# Mutating a nanobody against an Atopomonas CheY-like protein

The target is a CheY chemotaxis protein or CheY-like receiver domain from Atopomonas.

Target sequence: MSPTMRHFVLIEDNPLDIDLIQRAFARLGQAQALQVVASCSQARQLFAQWQNQEALPALILLDINLHGESGLDLLEELRAQPLTEHIPVVVLSSSQEHCDIKRAYRSGVNAYLQKPMEFAELRSLLAEIASFWGQHNITCH

Starting nanobody, numbered sequentially: QVQLQESGGGLVQAGGSLRLSCAVSGIILSDSDPYWYRQAPGKQRELVAIISTDDSTTYADSAKGRFTISRDNTKNTVYLQMDNLKPEDTAVYYCNALDGDDQYWGQGTQVTVSS

Co-folded model of the target and the binder:
Amino acid sequence: MSPTMRHFVLIEDNPLDIDLIQRAFARLGQAQALQVVASCSQARQLFAQWQNQEALPALILLDINLHGESGLDLLEELRAQPLTEHIPVVVLSSSQEHCDIKRAYRSGVNAYLQKPMEFAELRSLLAEIASFWGQHNITCH
Amino acid sequence: QVQLQESGGGLVQAGGSLRLSCAVSGIILSDSDPYWYRQAPGKQRELVAIISTDDSTTYADSAKGRFTISRDNTKNTVYLQMDNLKPEDTAVYYCNALDGDDQYWGQGTQVTVSS
């Protein structure tokens, strides 16, 4: 709504998950708020662009399973740079392996959530995420 | 009452084809977004294909180029054409329809691909 509308970045390479999450955001009336990044390479290009004074997102939704690479590597990269170290990162993953959860929290994730199989549950979860991180959470900038 | 009923599964040799059907009653298919899921033995259910109300389609990487989702709104039926089947396609296939905020599941049809 406003020109400084807070936006979300989804880092996900599964085209079906991208489609469903986009539909969920559209059902919430927030389709314009979601920027999709479909690979680790694209994510790193985006991170580099932020270093050049582009607007930071209110939240990064991160899948850990990115085409043979761990999304947790991206989390560690974000946390290593002063500009991006405070961006909220929420993992949305089909995995509940303890080692992934431990590594995520050790690396500074803000939340680790399981991707629901049911669309209604996914939409409800994304509504809660968008409300808290997009409207109620106070960011550094 | 909304019901989804899958059919068309069975045993097929690798390289073969099957056409799954999902007959939908109780909702208007042209106003919904049907999906196909599958669940292989010992694995979690995974999305295979989606078709939108505007007929745009999206596929899992494992299905792209081999499977085609379609629908016939006059029969209120959604289809999954599966070509060049591989043993790893062996699974129970479920149809699902998303109508507004409501999601409805079928009971599944078994597909077994022998090598």

All structures and binding outcomes here are computed predictions, not measurements.

## Round 1: threonine 58 to tyrosine, leucine 98 to lysine, glutamine 103 to methionine

These mutations were predicted to destabilize the complex. Originally, Thr58 in CDR2 rested on target Pro15 and Leu16. In CDR3, Leu98 touched target Phe119, and Gln103 hydrogen-bonded to its backbone. The variant could not be placed reliably, leaving its contacts unknown.

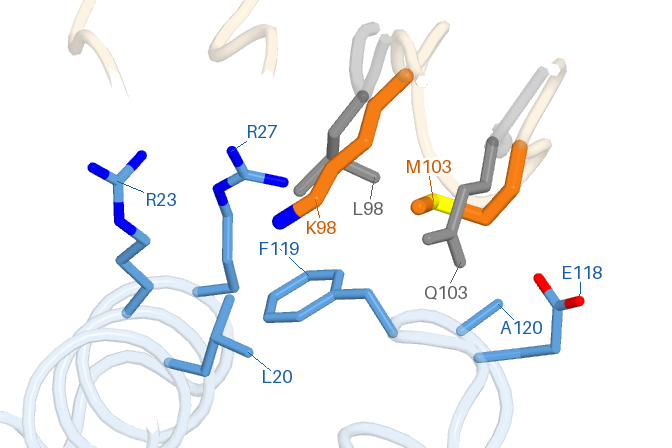
Glutamine 103 to methionine and leucine 98 to lysine, overlaid on the earlier pose (old side chains gray, new orange), near target Glu118 and Phe119 (blue). Here and below, any dashes link polar atoms that lie close in one sampled model; the discussion ignores those that don't recur across predictions.

## Round 2: threonine 58 to phenylalanine, glycine 100 to glutamine, glutamine 103 to isoleucine

The modelled interaction got weaker, and its geometry was uncertain. Gly100's backbone had bonded to target Arg27. Glutamine may have restricted that loop, while isoleucine lacked Gln103's hydrogen-bonding amide.

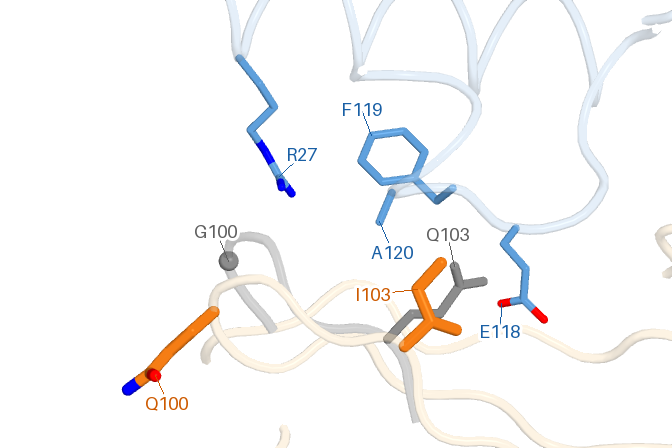
Glutamine 103 to isoleucine and glycine 100 to glutamine, overlaid on the earlier pose near target Arg27 and Glu118.

## Round 3: isoleucine 50 to asparagine, leucine 98 to tyrosine, glutamine 103 to tyrosine

Predicted stability fell, and no dependable pose emerged. Ile50 in CDR2 had lain against target Leu16 and Leu20, a greasy patch that asparagine might suit poorly, although the bulky tyrosines could also have been responsible.

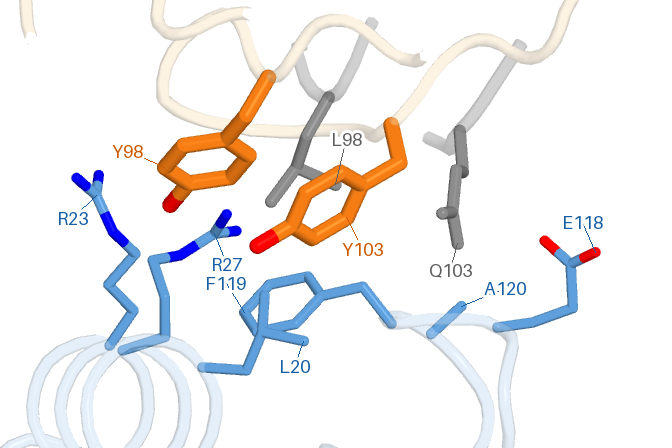
Glutamine 103 and leucine 98, each to tyrosine, near target Glu118 and Phe119.

## Round 4: tyrosine 35 to phenylalanine, leucine 98 to aspartate, aspartate 102 to glutamate

This trio was predicted to stabilize the complex greatly, and was carried forward. Phe35 in CDR1 kept tyrosine's contact with target Leu20 and added Phe119. Asp98 still touched target Phe119 but also formed a salt bridge with Arg123, which Glu102 only grazed.

The binder's framework Tyr37 moved its hydrogen bond from the backbone of target Met117 to that of Phe119, and Asp31 replaced Gly100 in bonding to target Arg27. Added nonpolar packing and charge pairing plausibly helped, though neither was tested alone.

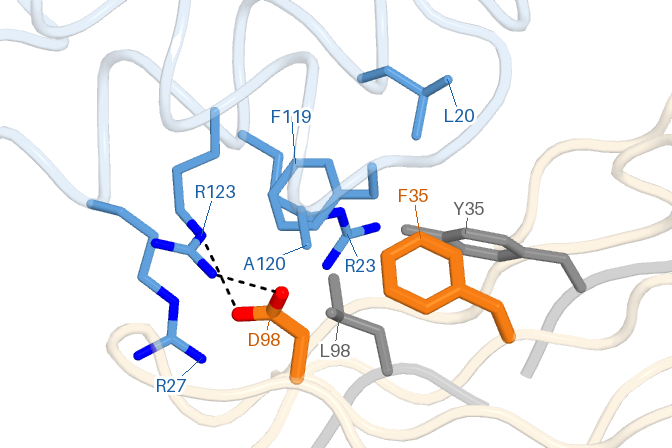
Leucine 98 to aspartate and tyrosine 35 to phenylalanine, near target Leu20, Phe119 and Arg123.

## Round 5: aspartate 33 to glycine, tyrosine 59 to threonine, glutamate 102 to arginine

Against the new best design so far, the modelled interaction weakened. Glycine lost the salt bridges from Asp33 in CDR1 to target Arg23 and Arg27, and new bonds from the binder's Asp31 and Ser32 apparently could not compensate. Arg102 lost touch with the like-charged target Arg123, while position 59 stayed peripheral.

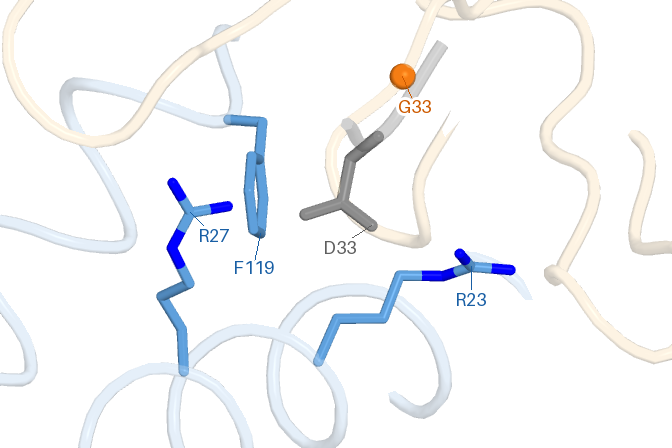
Aspartate 33 to glycine, near target Arg23 and Arg27.

## Round 6: aspartate 33 to tryptophan, serine 52 to glutamate, glycine 100 to tryptophan

A large destabilization was predicted, without a trustworthy pose. Tryptophan could not reproduce Asp33's salt bridges, and may have crowded the loop where Gly100's backbone had been bonding to target Arg123.

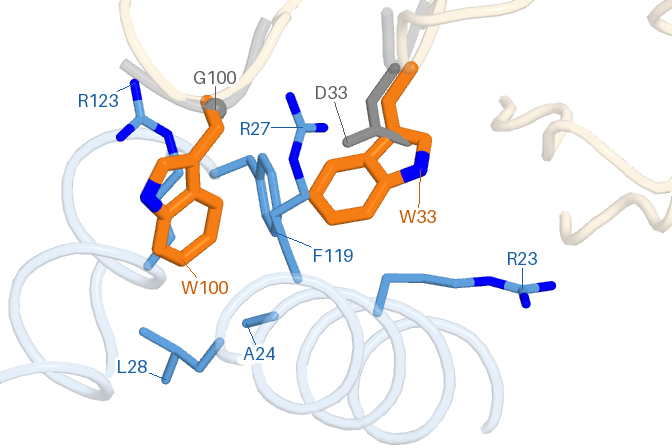
Glycine 100 and aspartate 33, each to tryptophan, near target Arg23, Arg27 and Arg123.

## Round 7: phenylalanine 35 to tyrosine, aspartate 99 to histidine, glycine 100 to proline

The modelled interaction became much weaker, its arrangement unresolved. Tyrosine returned a hydroxyl to the ring that had touched target Leu20 and Phe119, and proline may have distorted Gly100's backbone bond to target Arg123.

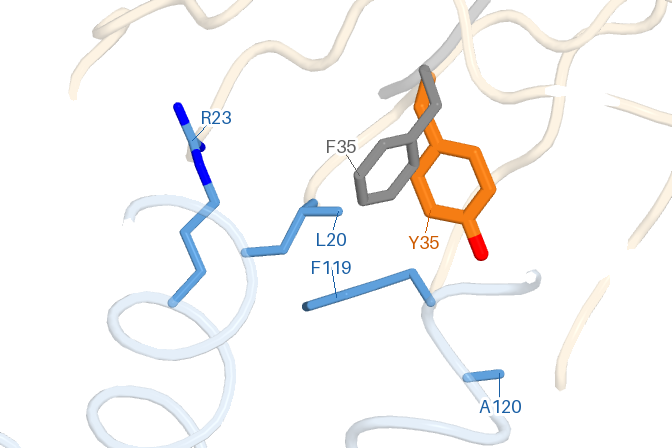
Phenylalanine 35 to tyrosine, near target Leu20 and Phe119.

## Round 8: isoleucine 51 to glutamine, aspartate 101 to tyrosine, glutamate 102 to tyrosine

Predicted stability dropped sharply, and placement was unreliable. Ile51 had only brushed target Arg23, and the two CDR3 acids Arg123, so direct contacts explained little. Lost negative charge or altered folding may have mattered.

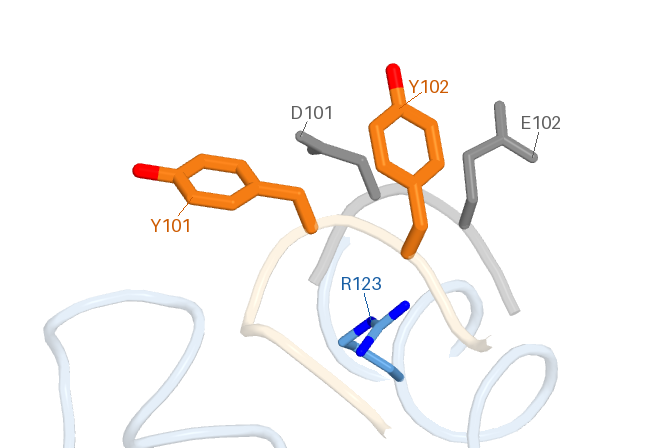
Aspartate 101 and glutamate 102, each to tyrosine, near target Arg123.

## Round 9: isoleucine 50 to valine, aspartate 54 to glutamate, serine 56 to lysine

These CDR2 mutations strengthened the modelled interaction and were kept. Ile50 had pressed against target Leu16, Asp19 and Leu20, whereas the smaller valine made only light contacts. Lys56 came within reach of target Asp19 and Gln22, and Glu54 made no lasting contact. Charge attraction to Asp19 was possible, but the contacts gave no clear explanation.

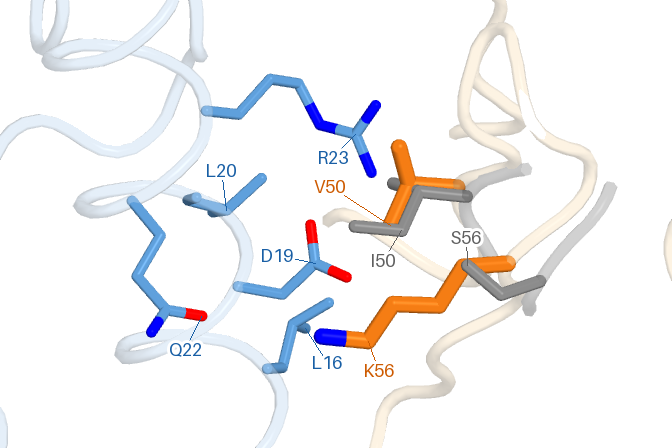
Isoleucine 50 to valine and serine 56 to lysine, near target Leu16, Asp19 and Gln22.

## Round 10: phenylalanine 35 to tyrosine, serine 52 to glycine, aspartate 98 to glutamate

Compared with the round 9 design, the complex was predicted to be far less stable. Positions 35 and 52 kept their contacts, and Glu98 bridged target Arg27 as well as Arg123. However, the binder's Asp31, Asp99 and Gly100 lost their backbone bonds to those arginines, perhaps displaced by the longer acid.

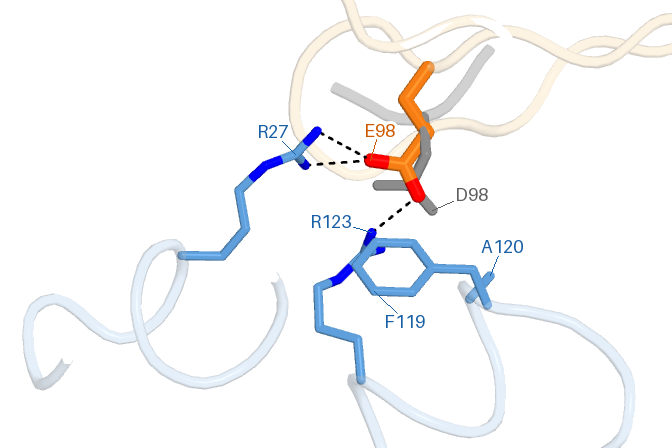
Aspartate 98 to glutamate, near target Arg27, Phe119 and Arg123.

## Round 11: serine 32 to tyrosine, valine 50 to glutamine

This pair greatly weakened the modelled interaction. Gln50 reached further than valine, hydrogen-bonding to target Asp19, Arg23 and the Leu16 backbone. Yet Tyr32 lost serine's faint contact with target Arg27, and the binder's Asp31 and Tyr37 lost their hydrogen bonds. Local gains seemingly came at the expense of the overall fit.

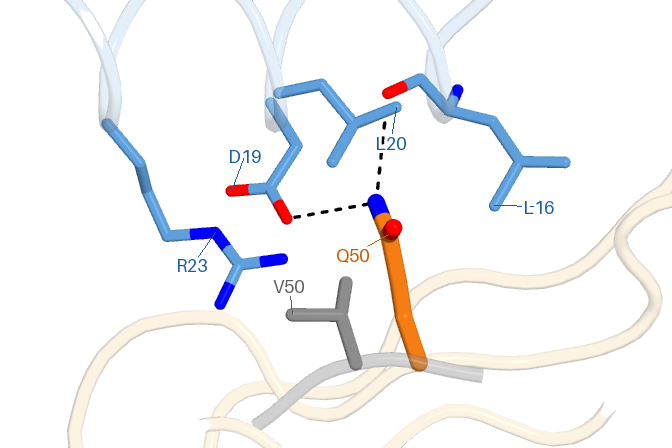
Valine 50 to glutamine, near target Leu16, Asp19 and Arg23.

## Round 12: aspartate 33 to leucine, aspartate 98 to methionine, aspartate 101 to asparagine

The prediction was a steep loss of stability, with no credible pose. Neutral side chains replaced both acids that had bridged target Arg23, Arg27 and Arg123, a likely cause.

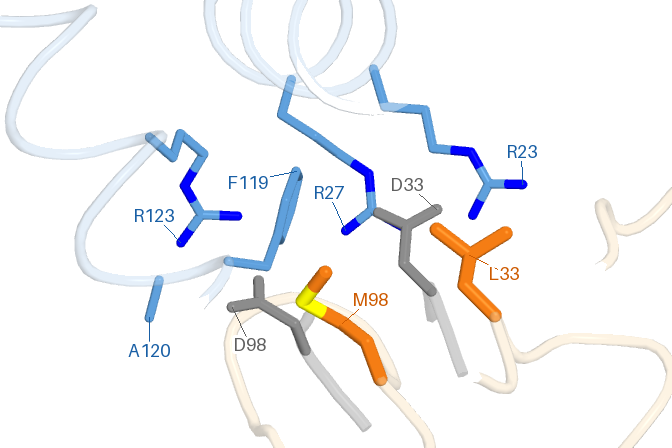
Aspartate 33 to leucine and aspartate 98 to methionine, near target Arg23, Arg27 and Arg123.

## Round 13: aspartate 31 to glutamate, isoleucine 51 to glutamine, threonine 58 to valine

Here the modelled interaction got far weaker. Valine, shaped like threonine but lacking its hydroxyl, lost the hydrogen bond to target Asp19. Glu31 lost the backbone bond to target Arg27, while position 51 remained marginal. Binder Asp99 and Gly100 also lost their backbone bonds, despite an extra salt bridge from Asp98.

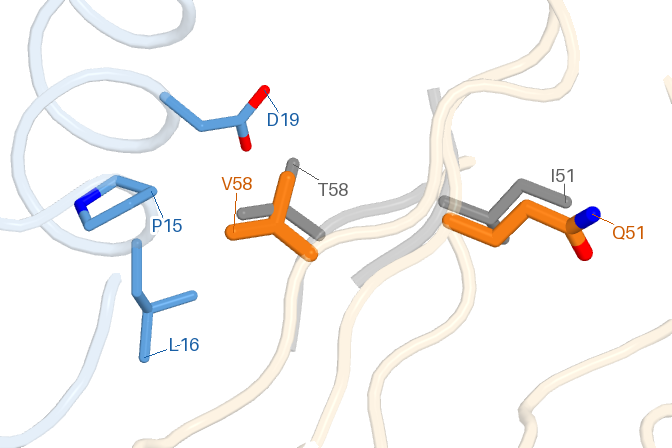
Threonine 58 to valine and isoleucine 51 to glutamine, near target Pro15, Leu16 and Asp19.

## Round 14: glycine 100 to glutamine, glutamine 103 to leucine

These mutations were predicted to destabilize the complex severely, and left the pose undetermined. Leucine could not supply Gln103's hydrogen bond to target Glu118, and losing glycine's flexibility may have disturbed the bond to target Arg123.

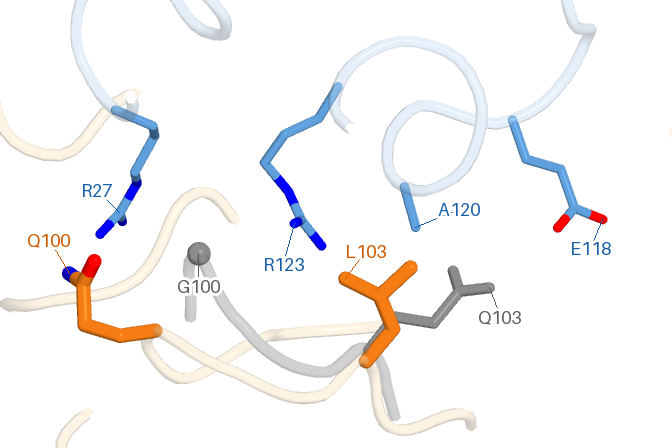
Glutamine 103 to leucine and glycine 100 to glutamine, overlaid on the earlier pose near target Glu118 and Arg123.

## Round 15: serine 52 to glycine, aspartate 101 to asparagine

The modelled interaction grew stronger, making this the best design so far. As before, position 52 skimmed target Arg23 and position 101 Arg123, so contacts did not explain the gain. These mutations had appeared in rounds 10 and 12 respectively, suggesting that their companions caused those setbacks.

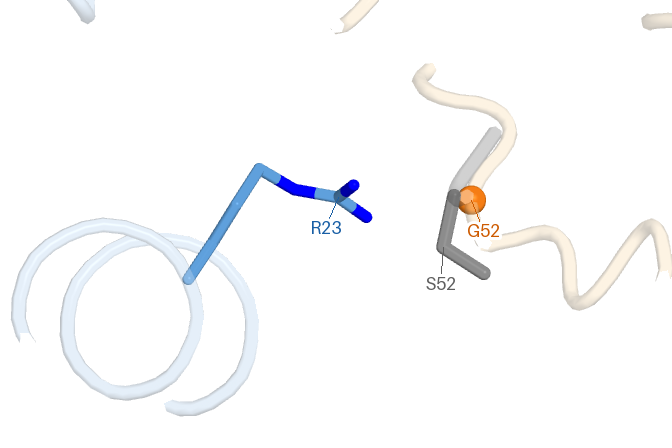
Serine 52 to glycine, near target Arg23.

## Round 16: proline 34 to methionine, threonine 57 to glutamine, glutamine 103 to glutamate

Predicted stability was essentially unchanged, and the mutations were not kept. Positions 34 and 57 stayed off the target. Glu103 still touched target Ala120 but exchanged the hydrogen bond to Glu118 for a like-charge encounter, possibly offset by a new salt bridge from binder Lys56 to target Asp19.

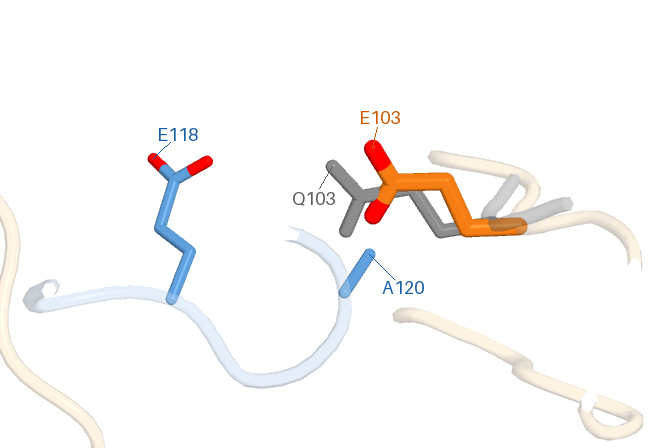
Glutamine 103 to glutamate, near target Glu118 and Ala120.

## Round 17: aspartate 99 to histidine, glutamine 103 to glutamate

This combination was predicted to destabilize the complex. Glu103 again faced target Glu118, and His99 lost the backbone bond to target Arg27. Binder Asp98 picked up Arg27, but Asp31 and Gly100 lost their bonds. Given round 16, histidine was the likelier cause, though it was not isolated.

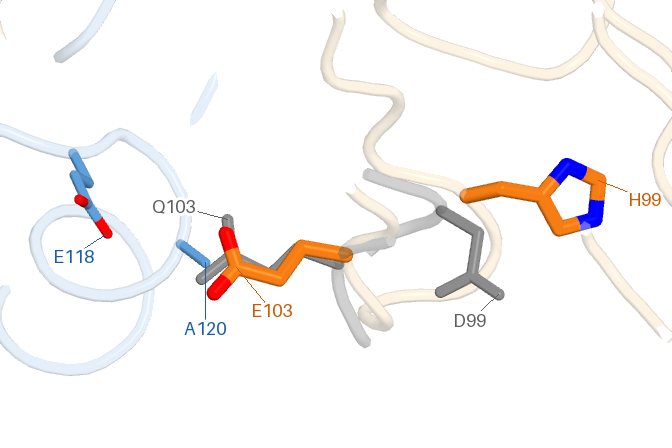
Glutamine 103 to glutamate and aspartate 99 to histidine, with target Glu118 and Ala120.

## What the predictions favor

The best design overall came from round 15 and combined its mutations with those of rounds 4 and 9. It had a confidently modelled interface and a far stronger predicted interaction than the start.

Final nanobody: QVQLQESGGGLVQAGGSLRLSCAVSGIILSDSDPFWYRQAPGKQRELVAVIGTEDKTTYADSAKGRFTISRDNTKNTVYLQMDNLKPEDTAVYYCNADDGNEQYWGQGTQVTVSS

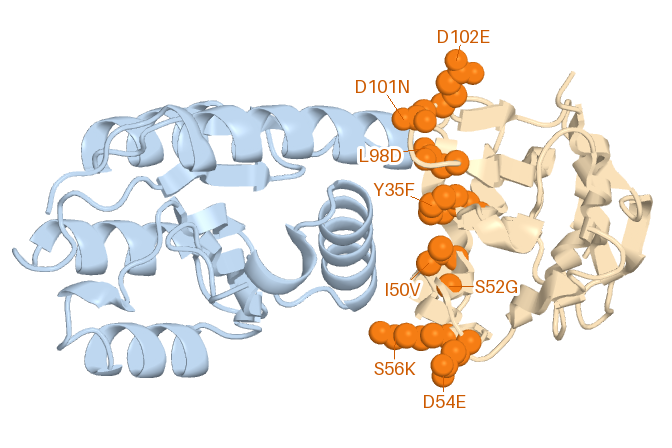
The final complex, with the target pale blue, the binder pale orange and mutated side chains as orange spheres.

The predictions favor short acids at binder positions 33 and 98, pairing with target Arg23, Arg27 and Arg123, supported by backbone bonds from Asp31, Asp99 and Gly100. They favor nonpolar packing from binder Phe35 on target Phe119 and from Leu47 on target Leu16 and Leu20, with small residues at 50 and 52.

Hydrogen bonds from binder Thr58 to target Asp19, and from Gln103 to target Glu118, complete the pattern. The framework's Tyr37, Arg45 and Trp105 also surround that glutamate.

Although mutations were always tested in groups, the predictions argue against removing the two bridging acids, lengthening Asp98, replacing Gly100, restoring Tyr35, or putting hydrophobic side chains at 58 or 103. Extra contacts that cost existing backbone bonds were usually a poor trade.